# Designing a minibinder against a bacterial cupin

The target is a bacterial cupin, a protein with a β-barrel fold. The site is a largely hydrophobic stretch of strands and neighboring loops, met by a 67-residue binder with two helices and a connecting loop. All structures and binding effects here are computed predictions, not experimental measurements.

Target sequence: MEVKVMHIKKPTVVKAAGNKPKIIEEFIGRINTGTDQISIAHMTSPAGWEEPPQTPDFVEYTYVIRGIVHVKISHETITVGPNEIFVSRKGQTVQYSTPEEGGAEYIAVCTPAFSQELAGREE

Starting binder: QSESERRRLQEALQRLLEFLQRALEAMERGEGDAGVVAGGITPEELRELIRLIAQAMAENGFPIFIN

Backbone model:
């Protein structure tokens, strides 16, 4: 009596920066749905993956489903495990990695929605 | 395979929403950060995040089971 299985919109697969292939599936955001207030993406990172530091002009919420995400902020490394959330604020330089065996699976929510322009690429 | 994967992702998003709702309730009772690892968040910010996620899911055809 409650919810029927609904057709879930197919995500757009986006390739990520970093030293190894990471799978980004954007379900809601600028590319898949034309949404600019928020983006929601599912991430699958292999063991040993890391990306360069970024200083985004959005707030990002990283909710970990499986594995451990490491976040280097300033000179400190924070670990984010299953059912935990890390919040990255606008203008904060962060570097993400998944060094542990098994890699990690997580959801990234950005407000406003992710874009390359807002991600704060470093030269 | 792709149906199973989409269902798992929908379940993860629903779990995220429920986690955020429980965290908001705990913060409003003065019971700490409720699983926020770093970066801090206010009840107002958390309430807005919940609203934005739920609205985006509803507008894009993702089923939501909230009261």
């Amino acid at each position: 009596m409650e919810v029927k299985v609904m057709h879930i919109k197919k995500p757009t697969v986006v390739k990520a920066a970093g030293n190894k292939p990471k799978i980004i599936e954007e379900f809601i955001g600028r590319i898949n749905t034309g949404t600019d207030q928020i983006s929601i993406a599912h991430m699958t990172s292999p063991a040993g993956w890391e990306e360069p530091p970024q200083t985004p002009d959005f707030v990002e919420y990283t909710y970990v489903i499986r594995g451990i995400v490491h976040v280097k902020i300033s000179h400190e490394t924070i670990t984010v495990g299953p059912n935990e959330i890390f919040v990255s604020r606008k203008g904060q330089t962060v570097q993400y990695s998944t060094p542990e065996e098994g890699g990690a699976e997580y959801i990234a929510v950005c407000t406003p929605a992710f874009s390359q322009e807002l991600a704060g690429r470093e030269e | 395979q792709s149906e199973s994967e989409r269902r798992r992702l929908q379940e993860a998003l629903q779990r995220l929403l429920e986690f955020l709702q429980r965290a908001l309730e705990a913060m409003e009772r003065g019971e700490g950060d409720a699983g926020v690892v770093a970066g801090g968040i206010t009840p107002e910010e958390l309430r807005e995040l919940i609203r934005l996620i739920a609205q985006a899911m509803a507008e894009n055809g993702f089923p939501i089971f909230i009261n």

Each candidate modifies the working design, the best so far, and is compared with it. Swapped residues always belong to the binder, and their contact partners to the target.

## Candidate 1

What follows from glutamate in place of Gly39, whose backbone hydrogen-bonds to Arg89, and phenylalanine in place of Ala56, which touches Ile28?

Result: Predicted binding is much weaker. Phe56 adds Ile8 and Phe27, but the binder shifts and its loop loses contacts with target residues 84–86, possibly outweighing that gain.

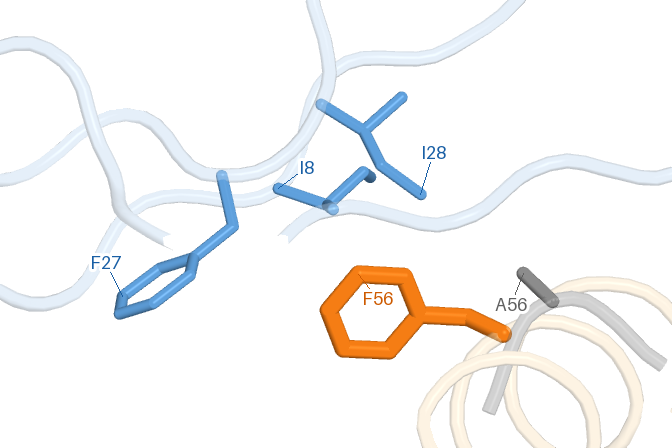
Phenylalanine (orange) in place of Ala56 (gray, old binder overlaid on the new pose), with target Ile8, Phe27 and Ile28 (blue). Dashes in these pictures mark polar contacts in a single prediction; only those that persist from model to model count as bonds in the text.

## Candidate 2

How does the binder fare with methionine in place of Leu16 (against Tyr63), glutamate in place of Gln55 (no steady partner) and phenylalanine in place of Ala56 (against Ile28)?

Result: Predicted affinity falls. Met16 adds Ile107 and Phe56 adds Ile8 and Ile40, so the contacts leave the decline unexplained.

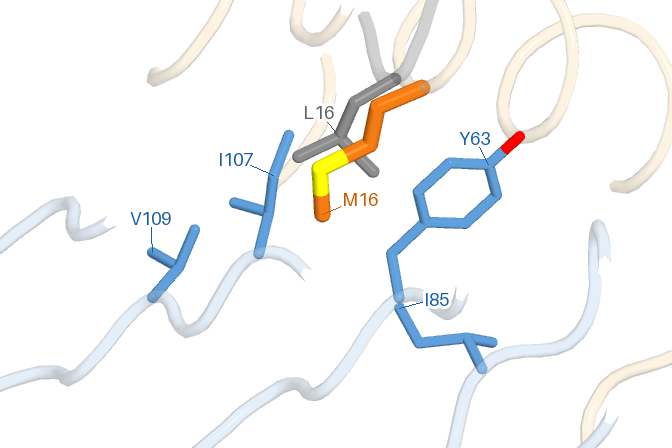
Methionine in place of Leu16, with target Tyr63 and Ile107.

## Candidate 3

On the second helix, Leu49 rests on Tyr61, while Leu52 grazes Gln37, Ile38 and Thr111. What about methionine and tyrosine in their respective places?

Result: The pair is predicted to diminish binding. Met49 adds Val109 and Tyr52 settles against Ile38, so lost contact is not the evident cause.

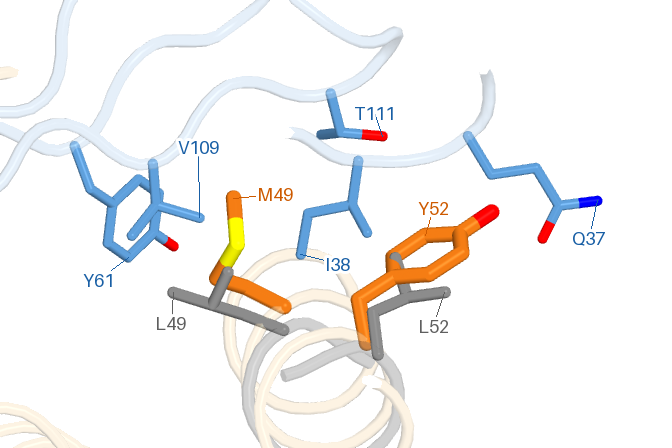
Methionine and tyrosine in place of Leu49 and Leu52, with target Ile38, Tyr61 and Val109.

## Candidate 4

What comes of glutamine in place of Leu20, which brushes Ile85, and leucine in place of Phe65, which has no steady partner?

Result: Predicted binding is weaker. Gln20 lies against Ile85, binder Phe19 loses that contact, and the loop's hydrogen bonds rearrange. A polar amide may suit this greasy spot poorly.

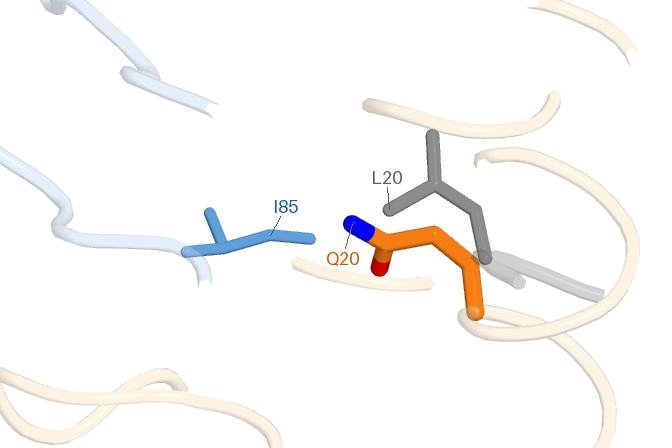
Glutamine in place of Leu20, with target Ile85.

## Candidate 5

What happens with valine in place of Leu16 (against Tyr63), leucine in place of Phe19 (against Tyr63 and Ile85) and glutamine in place of Asn60 (against Ile28)?

Result: The combination is predicted to be deleterious. Val16 and Gln60 keep their partners, but Leu19 trades Ile85 for Asn83 and binder Ala38 leaves Phe86, perhaps thinning hydrophobic coverage.

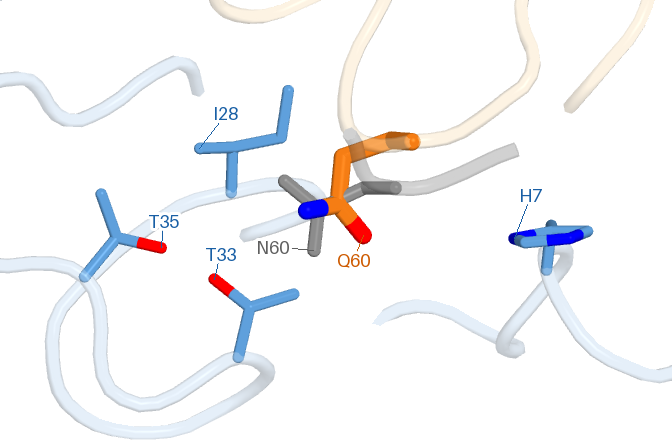
Glutamine in place of Asn60, with target His7 and Ile28.

## Candidate 6

Loop residue Val37 touches Glu84 and pairs backbones with Ile85. What about isoleucine in its place, with histidine in place of Leu16 (against Tyr63) and methionine in place of Phe19 (against Tyr63 and Ile85)?

Result: Predicted affinity falls. His16 gains Ile85 and Met19 trades it for Asn83. Ile37 loses its backbone bond and binder Gly39 releases Arg89, suggesting a loosened loop.

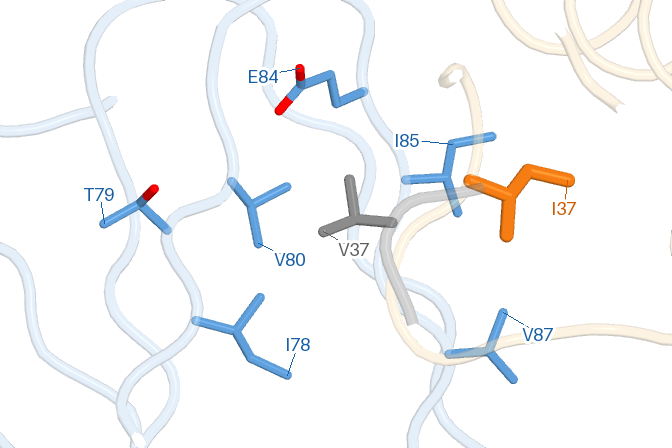
Isoleucine in place of Val37, with target Glu84, Ile85 and Val87.

## Candidate 7

What is the effect of glutamine in place of Arg8 (salt-bridged to Glu105), tyrosine in place of Phe19 (against Tyr63 and Ile85) and proline in place of Gly39 (bonded to Arg89)?

Result: Predicted binding is far weaker. The salt bridge, the Tyr63 contact and the loop's bonds to Ile85, Val87 and Arg89 disappear. Proline's rigid backbone may distort the loop.

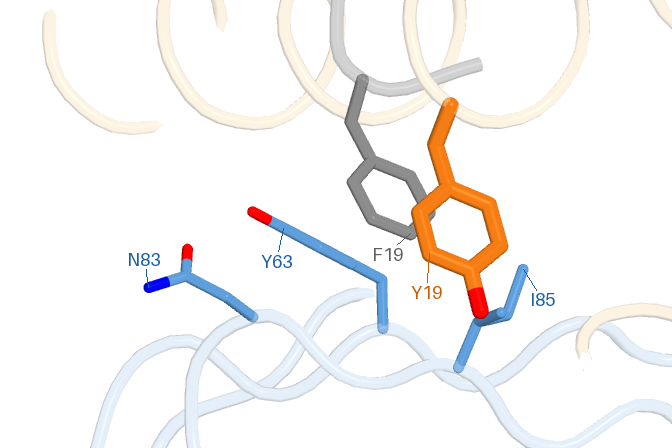
Tyrosine in place of Phe19, with target Tyr63, Asn83 and Ile85.

## Candidate 8

Phe19, Leu20 and Val37 all meet or brush Ile85. What if tyrosine, valine and isoleucine take their respective places?

Result: These swaps are predicted to diminish binding. Tyr19 hydrogen-bonds to the Asn83 backbone and Val20 still brushes Ile85, but the loop's bonds to Ile85 and Val87 vanish. Both Ile37 candidates thus lose backbone pairing, a plausible cause.

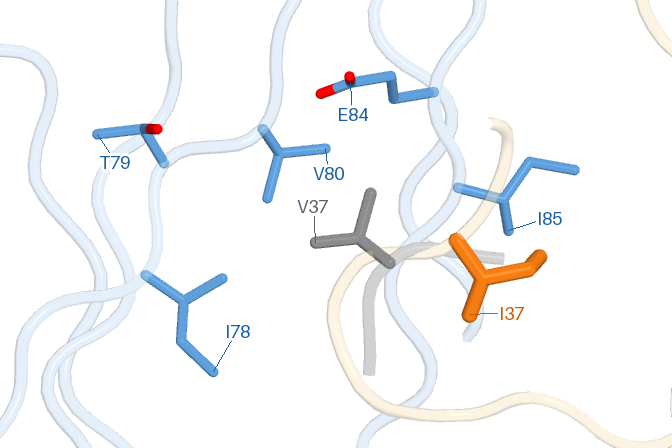
Isoleucine in place of Val37, with target Glu84 and Ile85.

## Candidate 9

How about lysine in place of Arg8, the partner of Glu105, and leucine in place of Phe19, which covers Tyr63 and Ile85?

Result: Predicted affinity rises, and this becomes the working design. Lys8 forms no salt bridge, and Leu19 contacts Asn83 and Ile85. Binder Leu16 gains Ile85, whose backbone now pairs with binder Val36 and Ala38 instead of Val37. This repacking may help, although Leu19 also appeared in unsuccessful candidate 5.

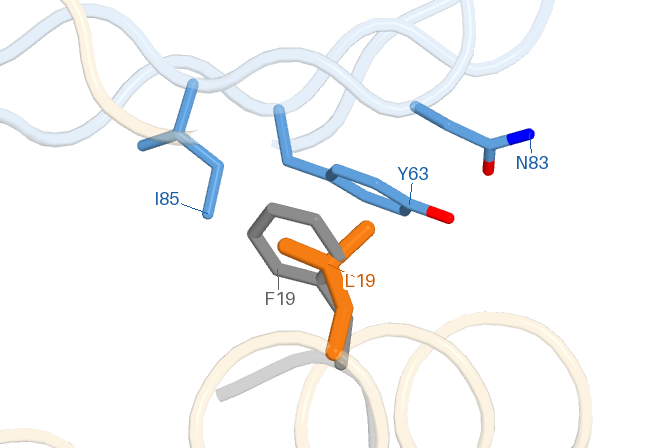
Leucine in place of Phe19, with target Tyr63, Asn83 and Ile85.

## Candidate 10

What follows from aspartate in place of Glu5, near the like-charged Glu25, and lysine in place of Glu45, now salt-bridged to Arg89?

Result: Predicted binding is weaker. Asp5 remains near Glu25, while the salt bridge and binder Gly40's bond to Arg89 are lost. The charge reversal likely contributes.

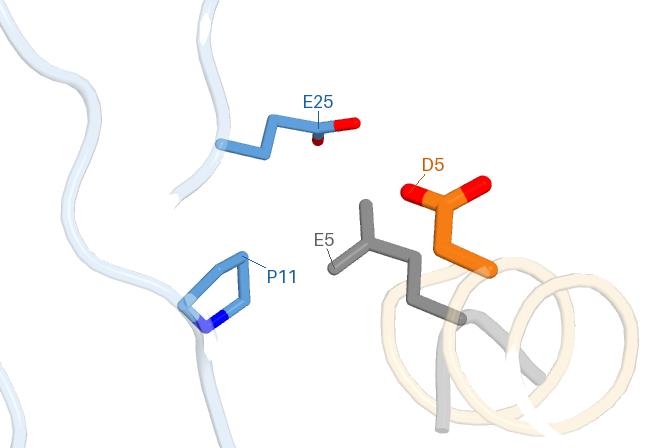
Aspartate in place of Glu5, with target Pro11 and Glu25.

## Candidate 11

What happens with asparagine in place of Gly35 (currently without a steady partner), tyrosine in place of Val37 (against Ile85) and valine in place of Leu49 (against Tyr61)?

Result: The trio is predicted to boost binding and is carried forward. Asn35 hydrogen-bonds to the backbones of Asn83 and Ile85. Tyr37 pairs with Ile85 and Val87 and lies against Phe86, while Val49 adds Thr111. The loop seems to extend the target's sheet, though no single swap can be credited.

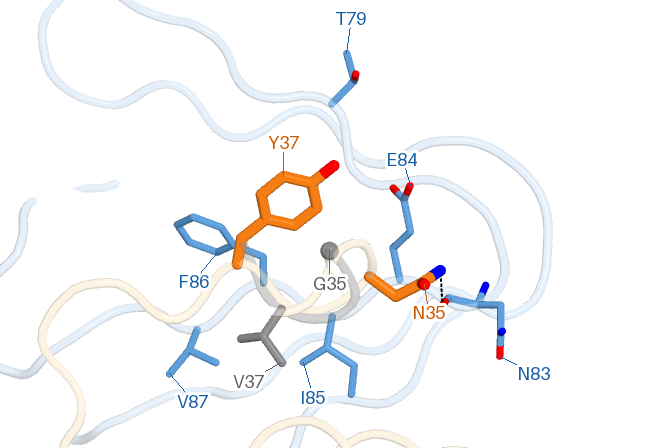
Tyrosine and asparagine in place of Val37 and Gly35, with target Asn83, Ile85, Phe86 and Val87.

## Candidate 12

What about phenylalanine in place of Leu20 (against Ile85), methionine in place of Val49 (against Tyr61 and Thr111) and lysine in place of Leu52 (against Gln37 and Ile38)?

Result: Predicted affinity falls sharply. Phe20 adds Tyr61 and Met49 keeps its partners. Lys52 exchanges its packing for a hydrogen bond to Thr111, and binder Ala56 leaves Ile28. Crowding or a partly buried charge could be responsible.

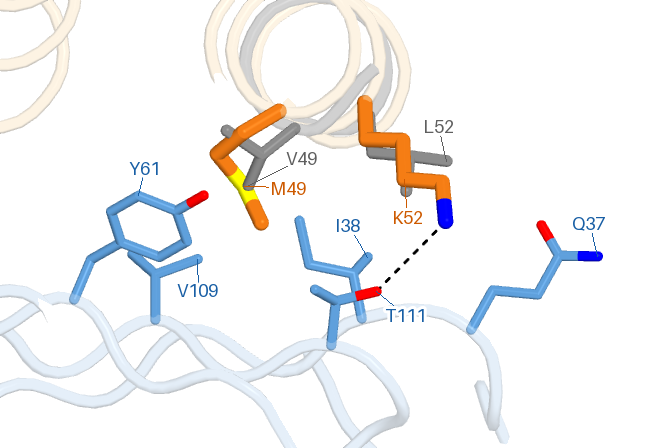
Methionine and lysine in place of Val49 and Leu52, with target Ile38, Tyr61 and Thr111.

## Candidate 13

What comes of proline in place of Arg6 (against Ile8), asparagine in place of Leu19 (against Tyr63, Asn83 and Ile85) and aspartate in place of Leu52 (against Gln37 and Ile38)?

Result: The set is predicted to be deleterious. Pro6 loses contact, Asn19 only hydrogen-bonds to Asn83, and Asp52 merely grazes Ile38. Polar residues probably cannot replace the leucines' hydrophobic packing.

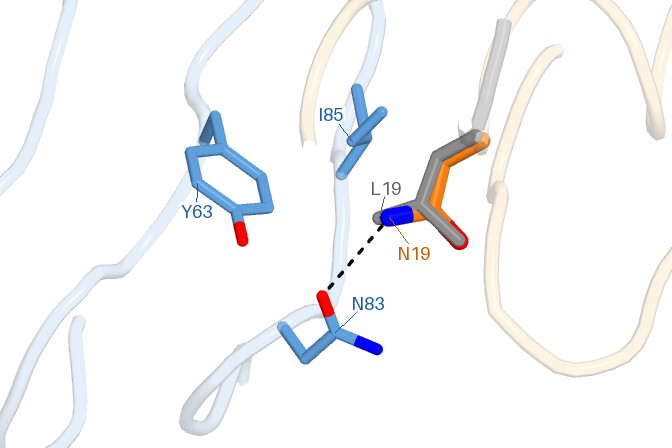
Asparagine in place of Leu19, with target Tyr63, Asn83 and Ile85.

## Candidate 14

How does the binder fare with valine in place of Ala12 (against Ile65), proline in place of Val36 (against Ile85) and glutamine in place of Glu45 (now skimming Tyr61)?

Result: Predicted binding is much weaker. Val12 adds Tyr63 and Ile107, and Gln45 changes little. Flanking Pro36, however, binder Asn35 and Tyr37 lose their bonds to Ile85, suggesting that proline disrupts the strand pairing.

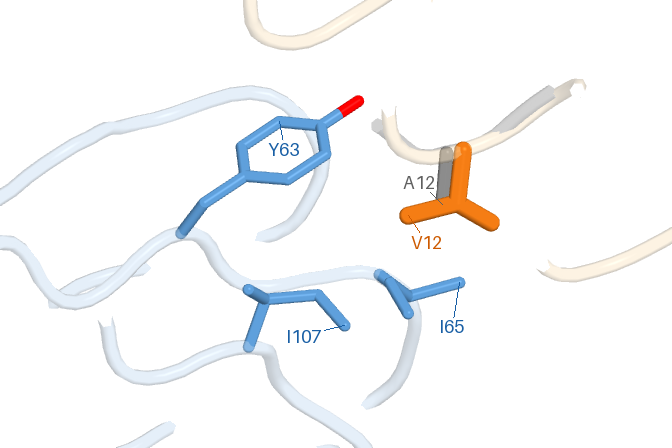
Valine in place of Ala12, with target Tyr63, Ile65 and Ile107.

## Candidate 15

What is the effect of glycine in place of both Leu16 (against Tyr63 and Ile85) and Ala56 (against Ile28), with leucine in place of Gly39 (grazing Arg89)?

Result: Predicted affinity falls. All three new residues make only glancing contact. The glycines remove packing and may destabilize their helices.

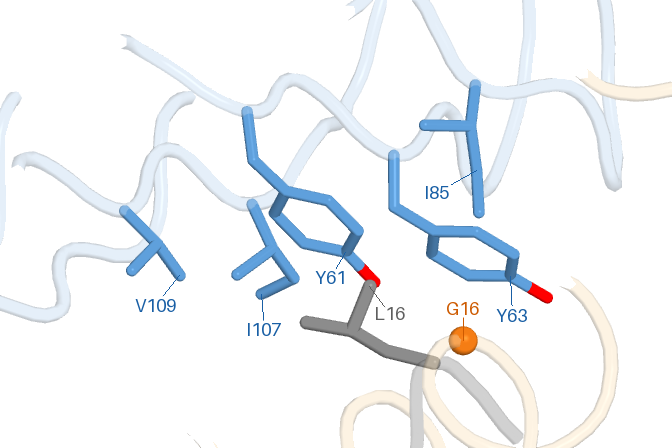
Glycine in place of Leu16, with target Tyr61, Tyr63 and Ile85.

## Candidate 16

Ser2 and Glu59 lack steady partners, and Gly39 grazes Arg89. What if aspartate, alanine and glutamate take their respective places?

Result: The swaps are predicted to be beneficial and join the working design. Ala59 rests on Met6, and binder Arg15 hydrogen-bonds to Asn83. Asp2 stays free and Glu39 only skims Arg89. Alanine may suit hydrophobic Met6 better than glutamate does.

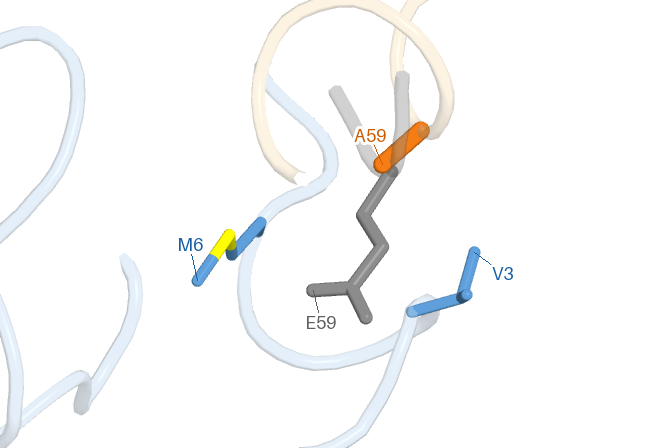
Alanine in place of Glu59, with target Val3 and Met6.

## Candidate 17

What happens with glutamate in place of Gln55, now against Met1, and phenylalanine in place of Ala56, now brushing Met6, Ile28 and Ile40?

Result: The pair is predicted to be neutral and is not kept. Both touch Val5, and Phe56 also contacts Ile8, Phe27, Ile28 and Ile40. Losses elsewhere, including binder Arg15's bond to Asn83, may offset this.

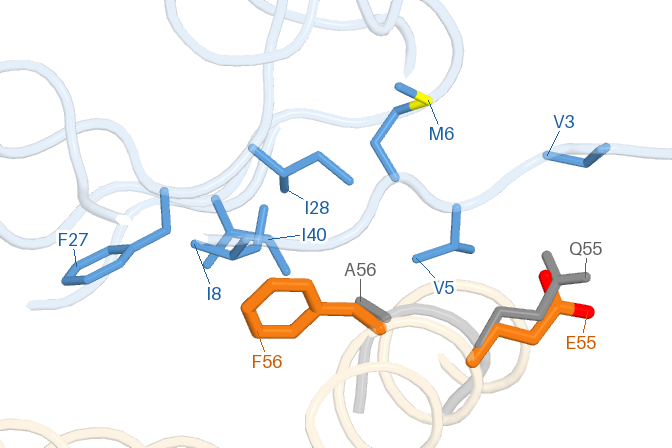
Phenylalanine and glutamate in place of Ala56 and Gln55, with target Val5, Ile8, Phe27, Ile28 and Ile40.

## The final design

Candidate 16, which inherits the swaps of candidates 9 and 11, is the overall best. Its predicted binding is far stronger than the starting binder's, and its interface is modelled confidently.

Final binder: QDESERRKLQEALQRLLELLQRALEAMERGEGDANVYAEGITPEELREVIRLIAQAMAANGFPIFIN

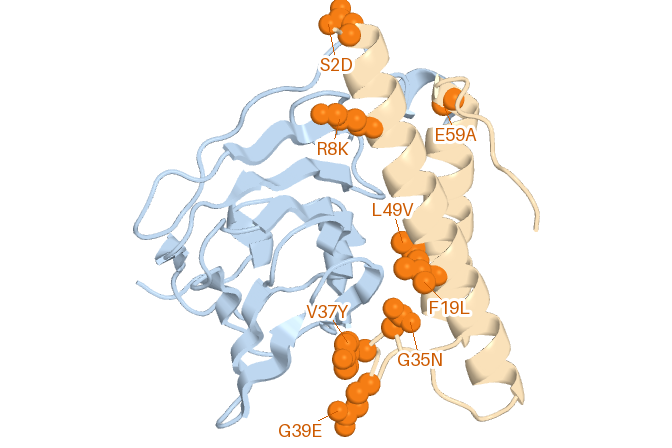
The final complex, with the target pale blue, the binder pale orange and changed side chains as orange spheres.

## What this target wants

The predictions favor a binder loop paired with the backbone of target residues 83–87, with asparagine at binder position 35 and tyrosine at 37 against target Phe86. They favor leucines at binder positions 16, 19 and 20 covering target Tyr61, Tyr63 and Ile85. On the second helix, they favor valine at 49 against target Tyr61 and Thr111, leucine at 52 against Ile38, and alanine at 59 against Met6.

Since swaps always came in groups, individual preferences remain inferences. The predictions discourage proline in the loop, isoleucine at 37, methionine at 49, glycine in the helices, and polar replacements for the interface leucines. Extra contact alone is insufficient: phenylalanine at 56 repeatedly touches more of the target without raising predicted affinity.